Client: This site on a prokaryotic metallothionein mixes acidic and basic side chains with small hydrophobic ones, so an antibody must accommodate both charges while covering the nonpolar surface between them.

The target: MPQCDQCGNDYANLMTIEKNGQRYGFDCFECAIEKMAPRCAVCSTRVIGHGMETDDAIYCCDHCARRAGADARA

The starting heavy and light variable domains: VH: QVQLVESGAEVKKPGSSVKVSCKASGGLSNIPLVSWVRQAPGQGPEWMGGISVDLRKPKYAPKFQGRVTITADDFAGTVYMELSSLRSEDTAMYYCAKLGYLGDSLVLDVWGKGTTVTVSS VL: QSVLTQPPSVSAAPGQKVTISCSGSSSNIGAYPVSWYQQLPGTAPKLLIYDNNKRLSGIPDRFSGSKSGTSATLGITGLQTGDEADYYCGTEEENIRFTVVFGGGTKLTVL

Predicted structure:
């Protein structure tokens, strides 16, 4: 029985997500989010939507990016 | 709470390379930024570089640019640091540490135990 | 040399007070909060103080911090032999994200 890559539960119908050439199997969306959703470099909240990405980090919002000195730039 | 454990001590010859691993208890999912810091005998800590785990994008101190490579394996919950072209002055304790904000401060709030790299002929 | 300047050593008797200075510039201490780390013999550094004067949970209130201009100070009162350690200040540097610059360290001896 294949196992969820986050919680270790056996589940026959794992959802498969590939990121950076690595395949992950999950038994639910919550496990996928817990394992794979980025965290804001400043406040550590999960970034489930687009967030704000710079050349060196991911942020939840413009405010956190500015706290780190990463002005919102194209 | 997160614990970081570096691989064991190494003795190396000049000109060789060393690769140190740093395993995070509970994986890397809660650690957006990991730094590598070294400390030569009798000296203060020196930031070598770090990695944005989610972006897999390293950043290096200019002093180490071209000799250091930092990578992360989210599946294994491990960050790696490889230092090449070793010299005797690279003899130091090497630490991985969690880099993050506490209040308004950027701090290293969780440190590994450290691992010794000794470079001798 | 280290970016931030600390005295190489300080000493005081048990029960007394000591201060450890950390001197920087407008581009580091002048612009960012200062943190302090304690390194007991044979161990990794650990965070004591962040945001200039805030103690990490579990740190006794006999440890204190302050900042003025481009300088910061760690104060330790009621010295105990277990306080013998190296102490480092740390902060950010302007225009360099996600790095910490450190002092060279101060060795505290409790005599």
């Amino acid at each position: 029985m294949p196992q969820c890559d986050q919680c270790g539960n056996d589940y026959a119908n794992l959802m498969t997500i590939e990121k950076n050439g690595q395949r992950y199997g999950f038994d639910c969306f919550e496990c996928a989010i817990e394992k794979m959703a980025p965290r804001c470099a400043v406040c550590s909240t999960r970034v489930i939507g687009h967030g704000m990405e710079t050349d060196d980090a991911i942020y939840c919002c413009d405010h956190c990016a500015r706290r780190a000195g990463a002005d919102a730039r194209a | 709470q997160v614990q970081l454990v570096e691989s064991g001590a190494e003795v190396k010859k000049p000109g060789s390379s060393v690769k140190v691993s740093c395993k995070a208890s509970g994986g890397l999912s809660n650690i957006p930024l990991v730094s590598w810091v070294r400390q030569a005998p009798g000296q203060g800590p020196e930031w070598m570089g770090g990695i944005s785990v989610d972006l897999r994008k390293p950043k290096y101190a200019p002093k180490f640019q071209g000799r250091v490579t930092i990578t992360a394996d989210d599946f294994a919950g491990t960050v790696y640091m490889e230092l090449s072209s070793l010299r005797s002055e690279d003899t130091a304790m090497y630490y991985c540490a969690k880099l993050g904000y506490l209040g308004d401060s950027l701090v290293l709030d969780v440190w590994g135990k450290g691992t010794t790299v000794t470079v001798s002929s | 040399q280290s970016v931030l300047t600390q005295p190489p050593s300080v000493s005081a008797a048990p029960g007394q007070k000591v201060t450890i200075s950390c001197s920087g510039s407008s581009s580091n201490i002048g612009a960012y909060p200062v943190s302090w780390y304690q390194q007991l013999p044979g161990t990794a550094p650990k965070l004591l103080i962040y945001d200039n004067n805030k103690r990490l949970s579990g740190i006794p209130d006999r440890f204190s911090g302050s900042k003025s201009g481009t300088s910061a100070t760690l104060g330790i009162t009621g010295l105990q032999t277990g306080d013998e350690a190296d102490y480092y200040c740390g902060t950010e540097e302007e225009n360099i994200r996600f790095t910490v610059v450190f002092g060279g360290g101060t060795k505290l001896t409790v005599l």

Consultant: Every structure and binding outcome here is computed, not measured. Numbering is sequential along each chain. Antibody residues are marked heavy or light, and each mutant is compared with the current lead, initially the starting design.

Client: Heavy Y101 touches target V42 and A68, and light F98 meets target A41, D56, A57, Y59 and A68. Is heavy Y101F with light F98Y stronger, weaker or unchanged?

Consultant: Predicted weaker. No reliable pose emerges, so neither the removed hydroxyl nor the added one can be blamed.

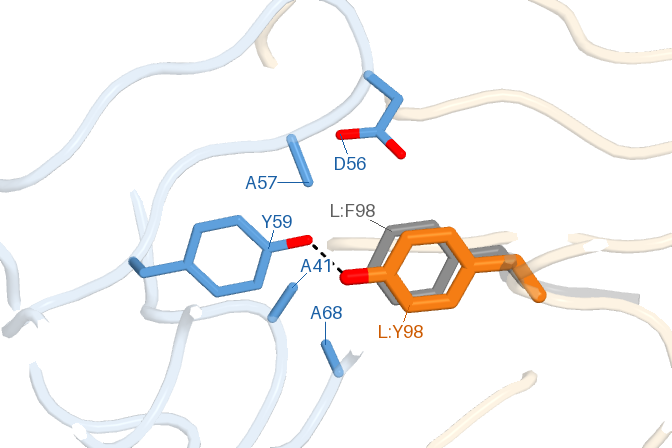
Light F98Y beside target A41, D56, A57, Y59 and A68, with the old side chain gray, the new orange and the target blue. Only one of the repeated predictions is pictured each time, with dashes for its possible hydrogen bonds; some don't hold up in repeat predictions, and the text doesn't count them.

Client: Light R97 forms salt bridges with target D55 and D56 and lies along A68 to A70. Any benefit from light R97Y with heavy Y101G?

Consultant: None, a large predicted liability. The pose is uncertain, but losing both a charge and a ring's bulk is plausibly costly.

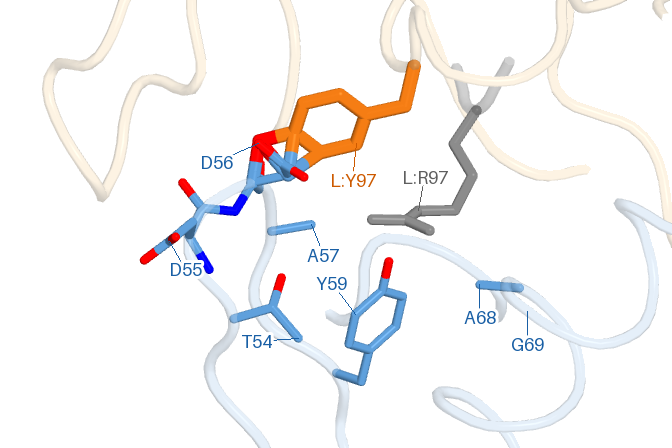
Light R97Y near target D55, D56, A68 and G69.

Client: In CDR-H2, heavy L55 rests against target E53 and D56 to I58, while heavy K57 grazes E53 to D55. Are L55Y and K57R together neutral?

Consultant: No, detrimental in the model, with no dependable pose. Tyrosine may crowd the leucine's space, though neither mutation is isolated.

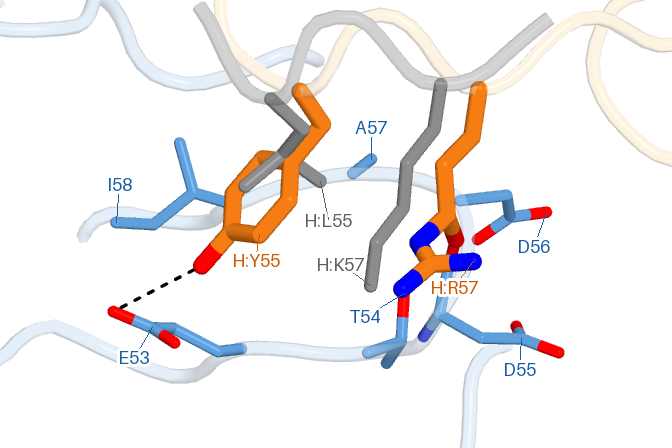
Heavy L55Y and K57R by target E53 to I58.

Client: Heavy D54 touches target P38 and hydrogen-bonds to the R39 backbone, and heavy R56 contacts target N20. Where would you sort D54E with R56S?

Consultant: Under no predicted change. Glutamate reaches target K19 for a salt bridge and touches P38 and I58, while serine makes no lasting contact. Gains and losses may cancel.

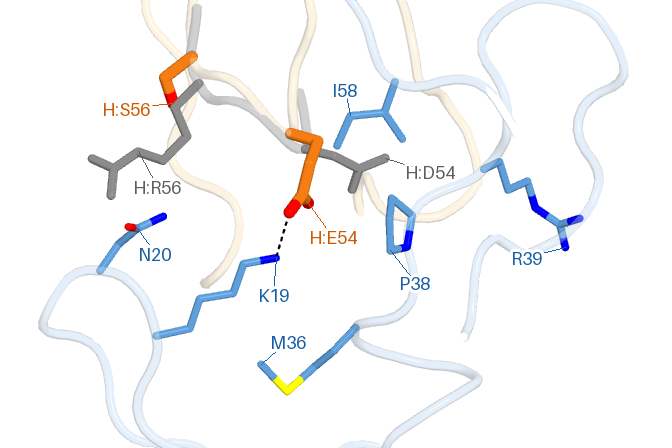
Heavy D54E and R56S near target K19, N20, P38 and I58.

Client: Heavy N30 hydrogen-bonds to target R39. Does heavy N30Y help when paired with light R97Y, which replaces the partner of target D55 and D56?

Consultant: No, the pair is a predicted liability. The placement is unresolved, but forfeiting those polar partnerships could explain it.

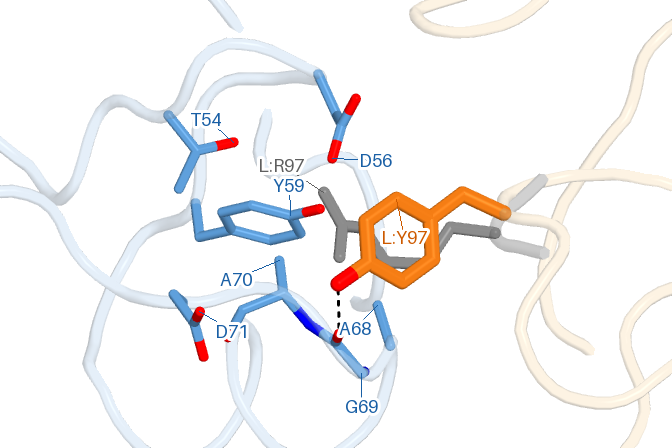
Light R97Y near target D56, Y59 and A68 to D71.

Client: Heavy P32 sits against target A41, and heavy D54 still meets P38 and R39. Is P32A plus D54K neutral?

Consultant: No, it is predicted to be highly beneficial, and becomes the current lead. Alanine touches target R39, while lysine keeps P38 and hydrogen-bonds to the K35 backbone. Evidently the acid is dispensable. Lysine's reach or a more flexible CDR-H1 might supply the gain.

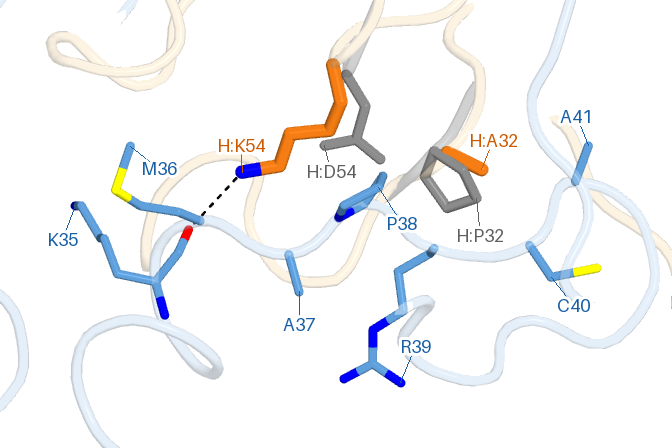
Heavy D54K and P32A along target K35 to A41.

Client: Heavy L33 skims target A41 and D56, and heavy K59 forms a salt bridge with D56. Stronger, weaker or the same with L33R and K59R?

Consultant: Weaker, by prediction. Both arginines engage target D56, through a backbone hydrogen bond and a salt bridge respectively, but light R97 loses its bond to the G69 backbone. The contacts don't clearly explain the decline.

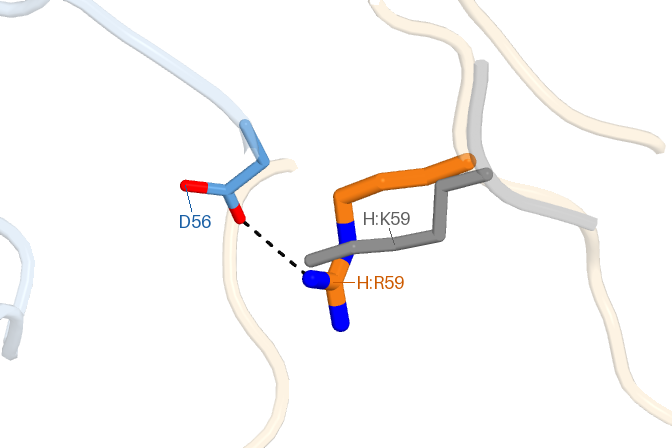
Heavy K59R beside target D56.

Client: Heavy S52 only brushes target D56 and A57, and light T99 has no stable contact. Anything gained from heavy S52Y with light T99S?

Consultant: Yes, a predicted benefit, and both carry forward. Tyrosine covers target A41, A57 and I58 and hydrogen-bonds to the R39 backbone, although light R97 gives up its D55 salt bridge. Light S99 stays out of contact. The ring probably fills an underused space, but this pair cannot establish that alone.

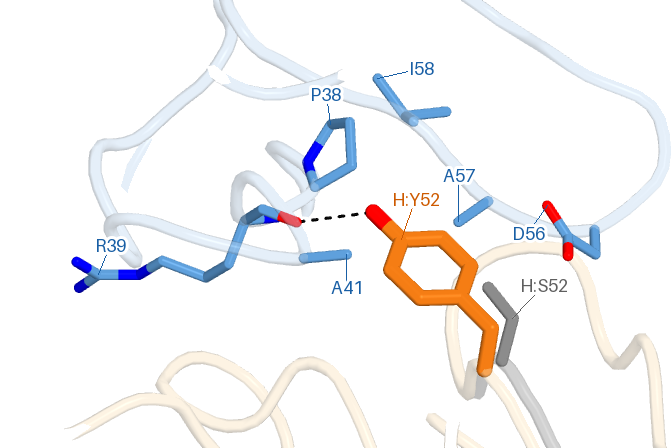
Heavy S52Y among target R39, A41, A57 and I58.

Client: Heavy R56 now leans on target N20 and hydrogen-bonds to it. Is R56T neutral?

Consultant: Yes, neutral in the model, so the current lead stands. Threonine lets go of the target, and heavy K57 trades a backbone bond for a salt bridge at target D55. The N20 contact seems expendable.

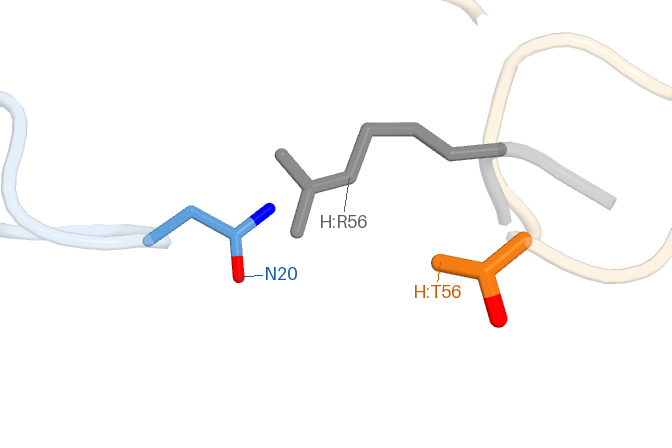
Heavy R56T near target N20.

Client: Heavy L55 contacts target E53, A57 and I58, while light R97 binds D56 and the A68 and G69 backbone. Which bin takes heavy L55I with light R97Y?

Consultant: Much weaker, as predicted without a trustworthy pose. Every mutant carrying light R97Y falters, which suggests the arginine matters, though it never changes alone.

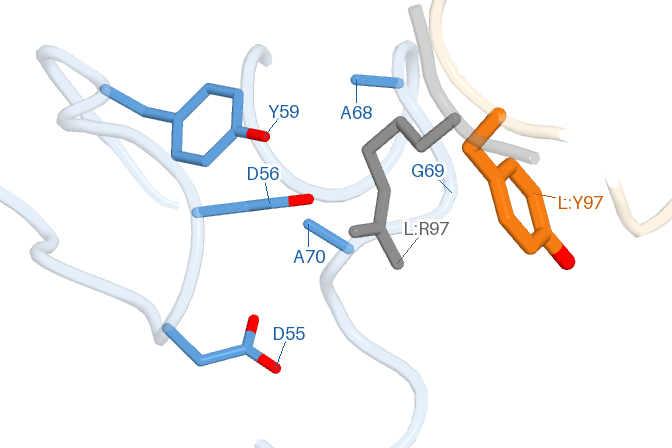
Light R97Y, laid onto the earlier design's pose, near target D55, D56, A68 and G69.

Client: Heavy S29 lies against target K35. Any benefit from S29R?

Consultant: None, it is predicted to hurt badly. Arginine keeps K35 and gains a salt bridge with target E34, but heavy R56 leaves N20 and heavy N30 fits less closely against R39. The bulk may shift the neighboring loops.

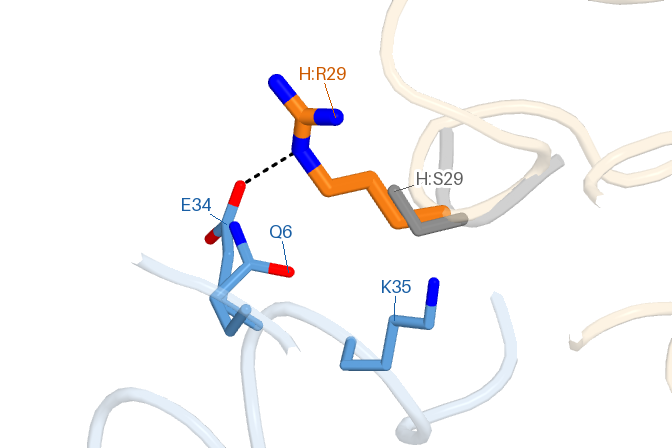
Heavy S29R by target Q6, E34 and K35.

Client: Heavy K54 touches target P38 and bonds to the K35 backbone. Would K54W be neutral?

Consultant: No, beneficial in the prediction, making it the current lead. Tryptophan spreads across target K19, P38 and I58, with hydrogen bonds to K19 and the M36 backbone. Framework residue heavy D74 also gains a salt bridge with K19. Broad nonpolar coverage apparently suits this spot better than a charge.

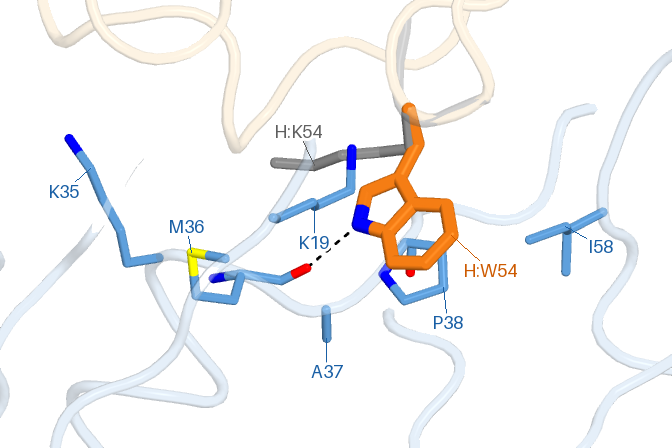
Heavy K54W among target K19, M36, P38 and I58.

Client: Heavy L33 makes only glancing contact with target A41. How does L33D sort?

Consultant: As a weaker predicted binder. Aspartate finds no steady partner, and heavy K59 loses its salt bridge to target D56. Since arginine also accompanies a decline here, leucine may provide support that charged residues cannot.

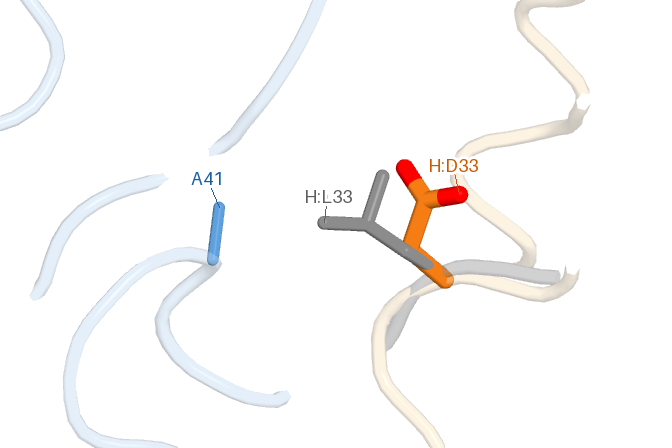
Heavy L33D near target A41.

Client: Heavy I31 grazes target R39, while heavy Y52 bonds to its backbone and covers A41, A57 and I58. Do I31E and Y52Q offer anything?

Consultant: Only a large predicted loss. Glutamate never settles on R39, and glutamine retains just A57. Heavy W54 and D74 lose their bonds to target M36 and K19, so the missing ring may unsettle its surroundings, though I31E could contribute.

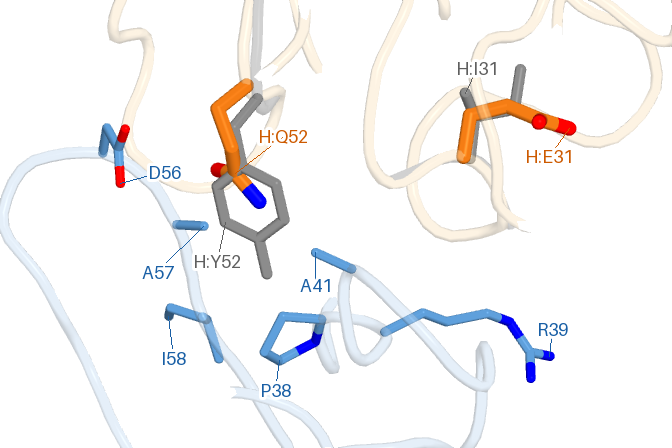
Heavy Y52Q and I31E near target R39, A41, A57 and I58.

Client: Heavy I31 and L33 just skim target R39 and A41, respectively. Is I31F with L33G neutral?

Consultant: No, severely detrimental in the model, and no convincing pose results. These residues may shape CDR-H1, but the contacts leave the cause open.

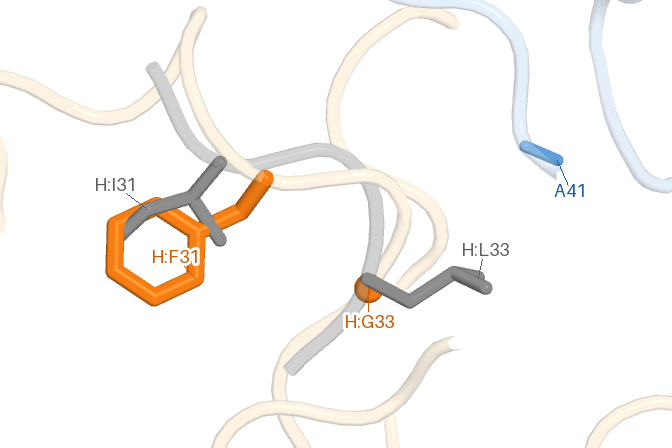
Heavy L33G and I31F near target A41.

Client: Take heavy Y52 again, with its bond to the target R39 backbone and its hold on A41, A57 and I58. Is Y52L stronger, weaker or unchanged?

Consultant: Predicted far weaker. Leucine keeps only A57, and the links to target M36 and K19 disappear as they do with glutamine. This isolates the tyrosine's value, which probably comes from the ring's span together with its hydroxyl.

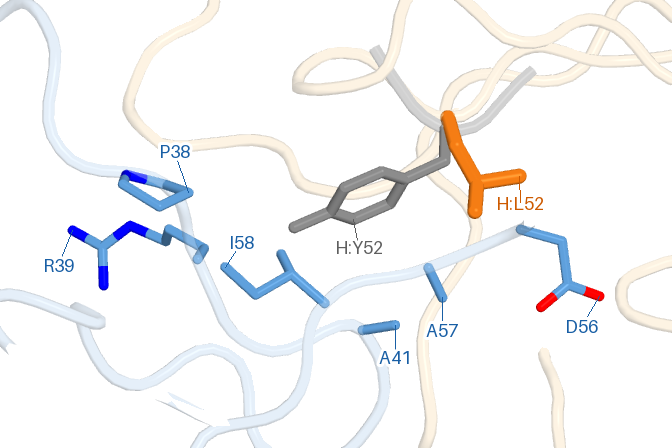
Heavy Y52L beside target R39, A41, A57 and I58.

Client: Which design comes out best overall?

Consultant: The one carrying heavy P32A, S52Y and D54W with light T99S. It is predicted to bind far better than the start, with a confidently modelled interface.

Its sequence: VH: QVQLVESGAEVKKPGSSVKVSCKASGGLSNIALVSWVRQAPGQGPEWMGGIYVWLRKPKYAPKFQGRVTITADDFAGTVYMELSSLRSEDTAMYYCAKLGYLGDSLVLDVWGKGTTVTVSS VL: QSVLTQPPSVSAAPGQKVTISCSGSSSNIGAYPVSWYQQLPGTAPKLLIYDNNKRLSGIPDRFSGSKSGTSATLGITGLQTGDEADYYCGTEEENIRFSVVFGGGTKLTVL

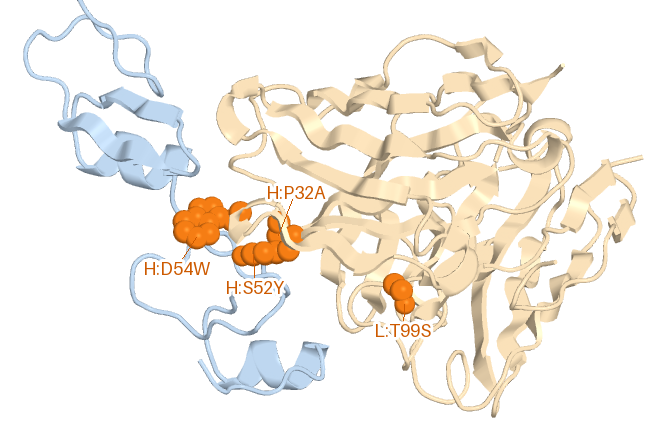
The final complex, with the target pale blue, the antibody pale orange and side chains differing from the start as orange spheres.

Client: So what does this target want?

Consultant: The predictions favor aromatics that also hydrogen-bond to its backbone: tyrosine at heavy 52 over target A41, A57 and I58, and tryptophan at heavy 54 over K19, P38 and I58. Hydrophobic heavy L55, heavy Y101 and light F98 extend that cover, though the evidence for them comes from paired mutations.

Around them, light R97 and heavy K59 meet target D56, heavy D104 meets R67, and heavy D74 meets K19. Heavy 56 tolerates a smaller residue.

The predictions discourage arginine at heavy 29, charge at heavy 33, smaller replacements for heavy Y52 and, less certainly, tyrosine at light 97. Even marginal contacts such as heavy I31 and L33 deserve caution, and a new salt bridge alone does not promise a gain.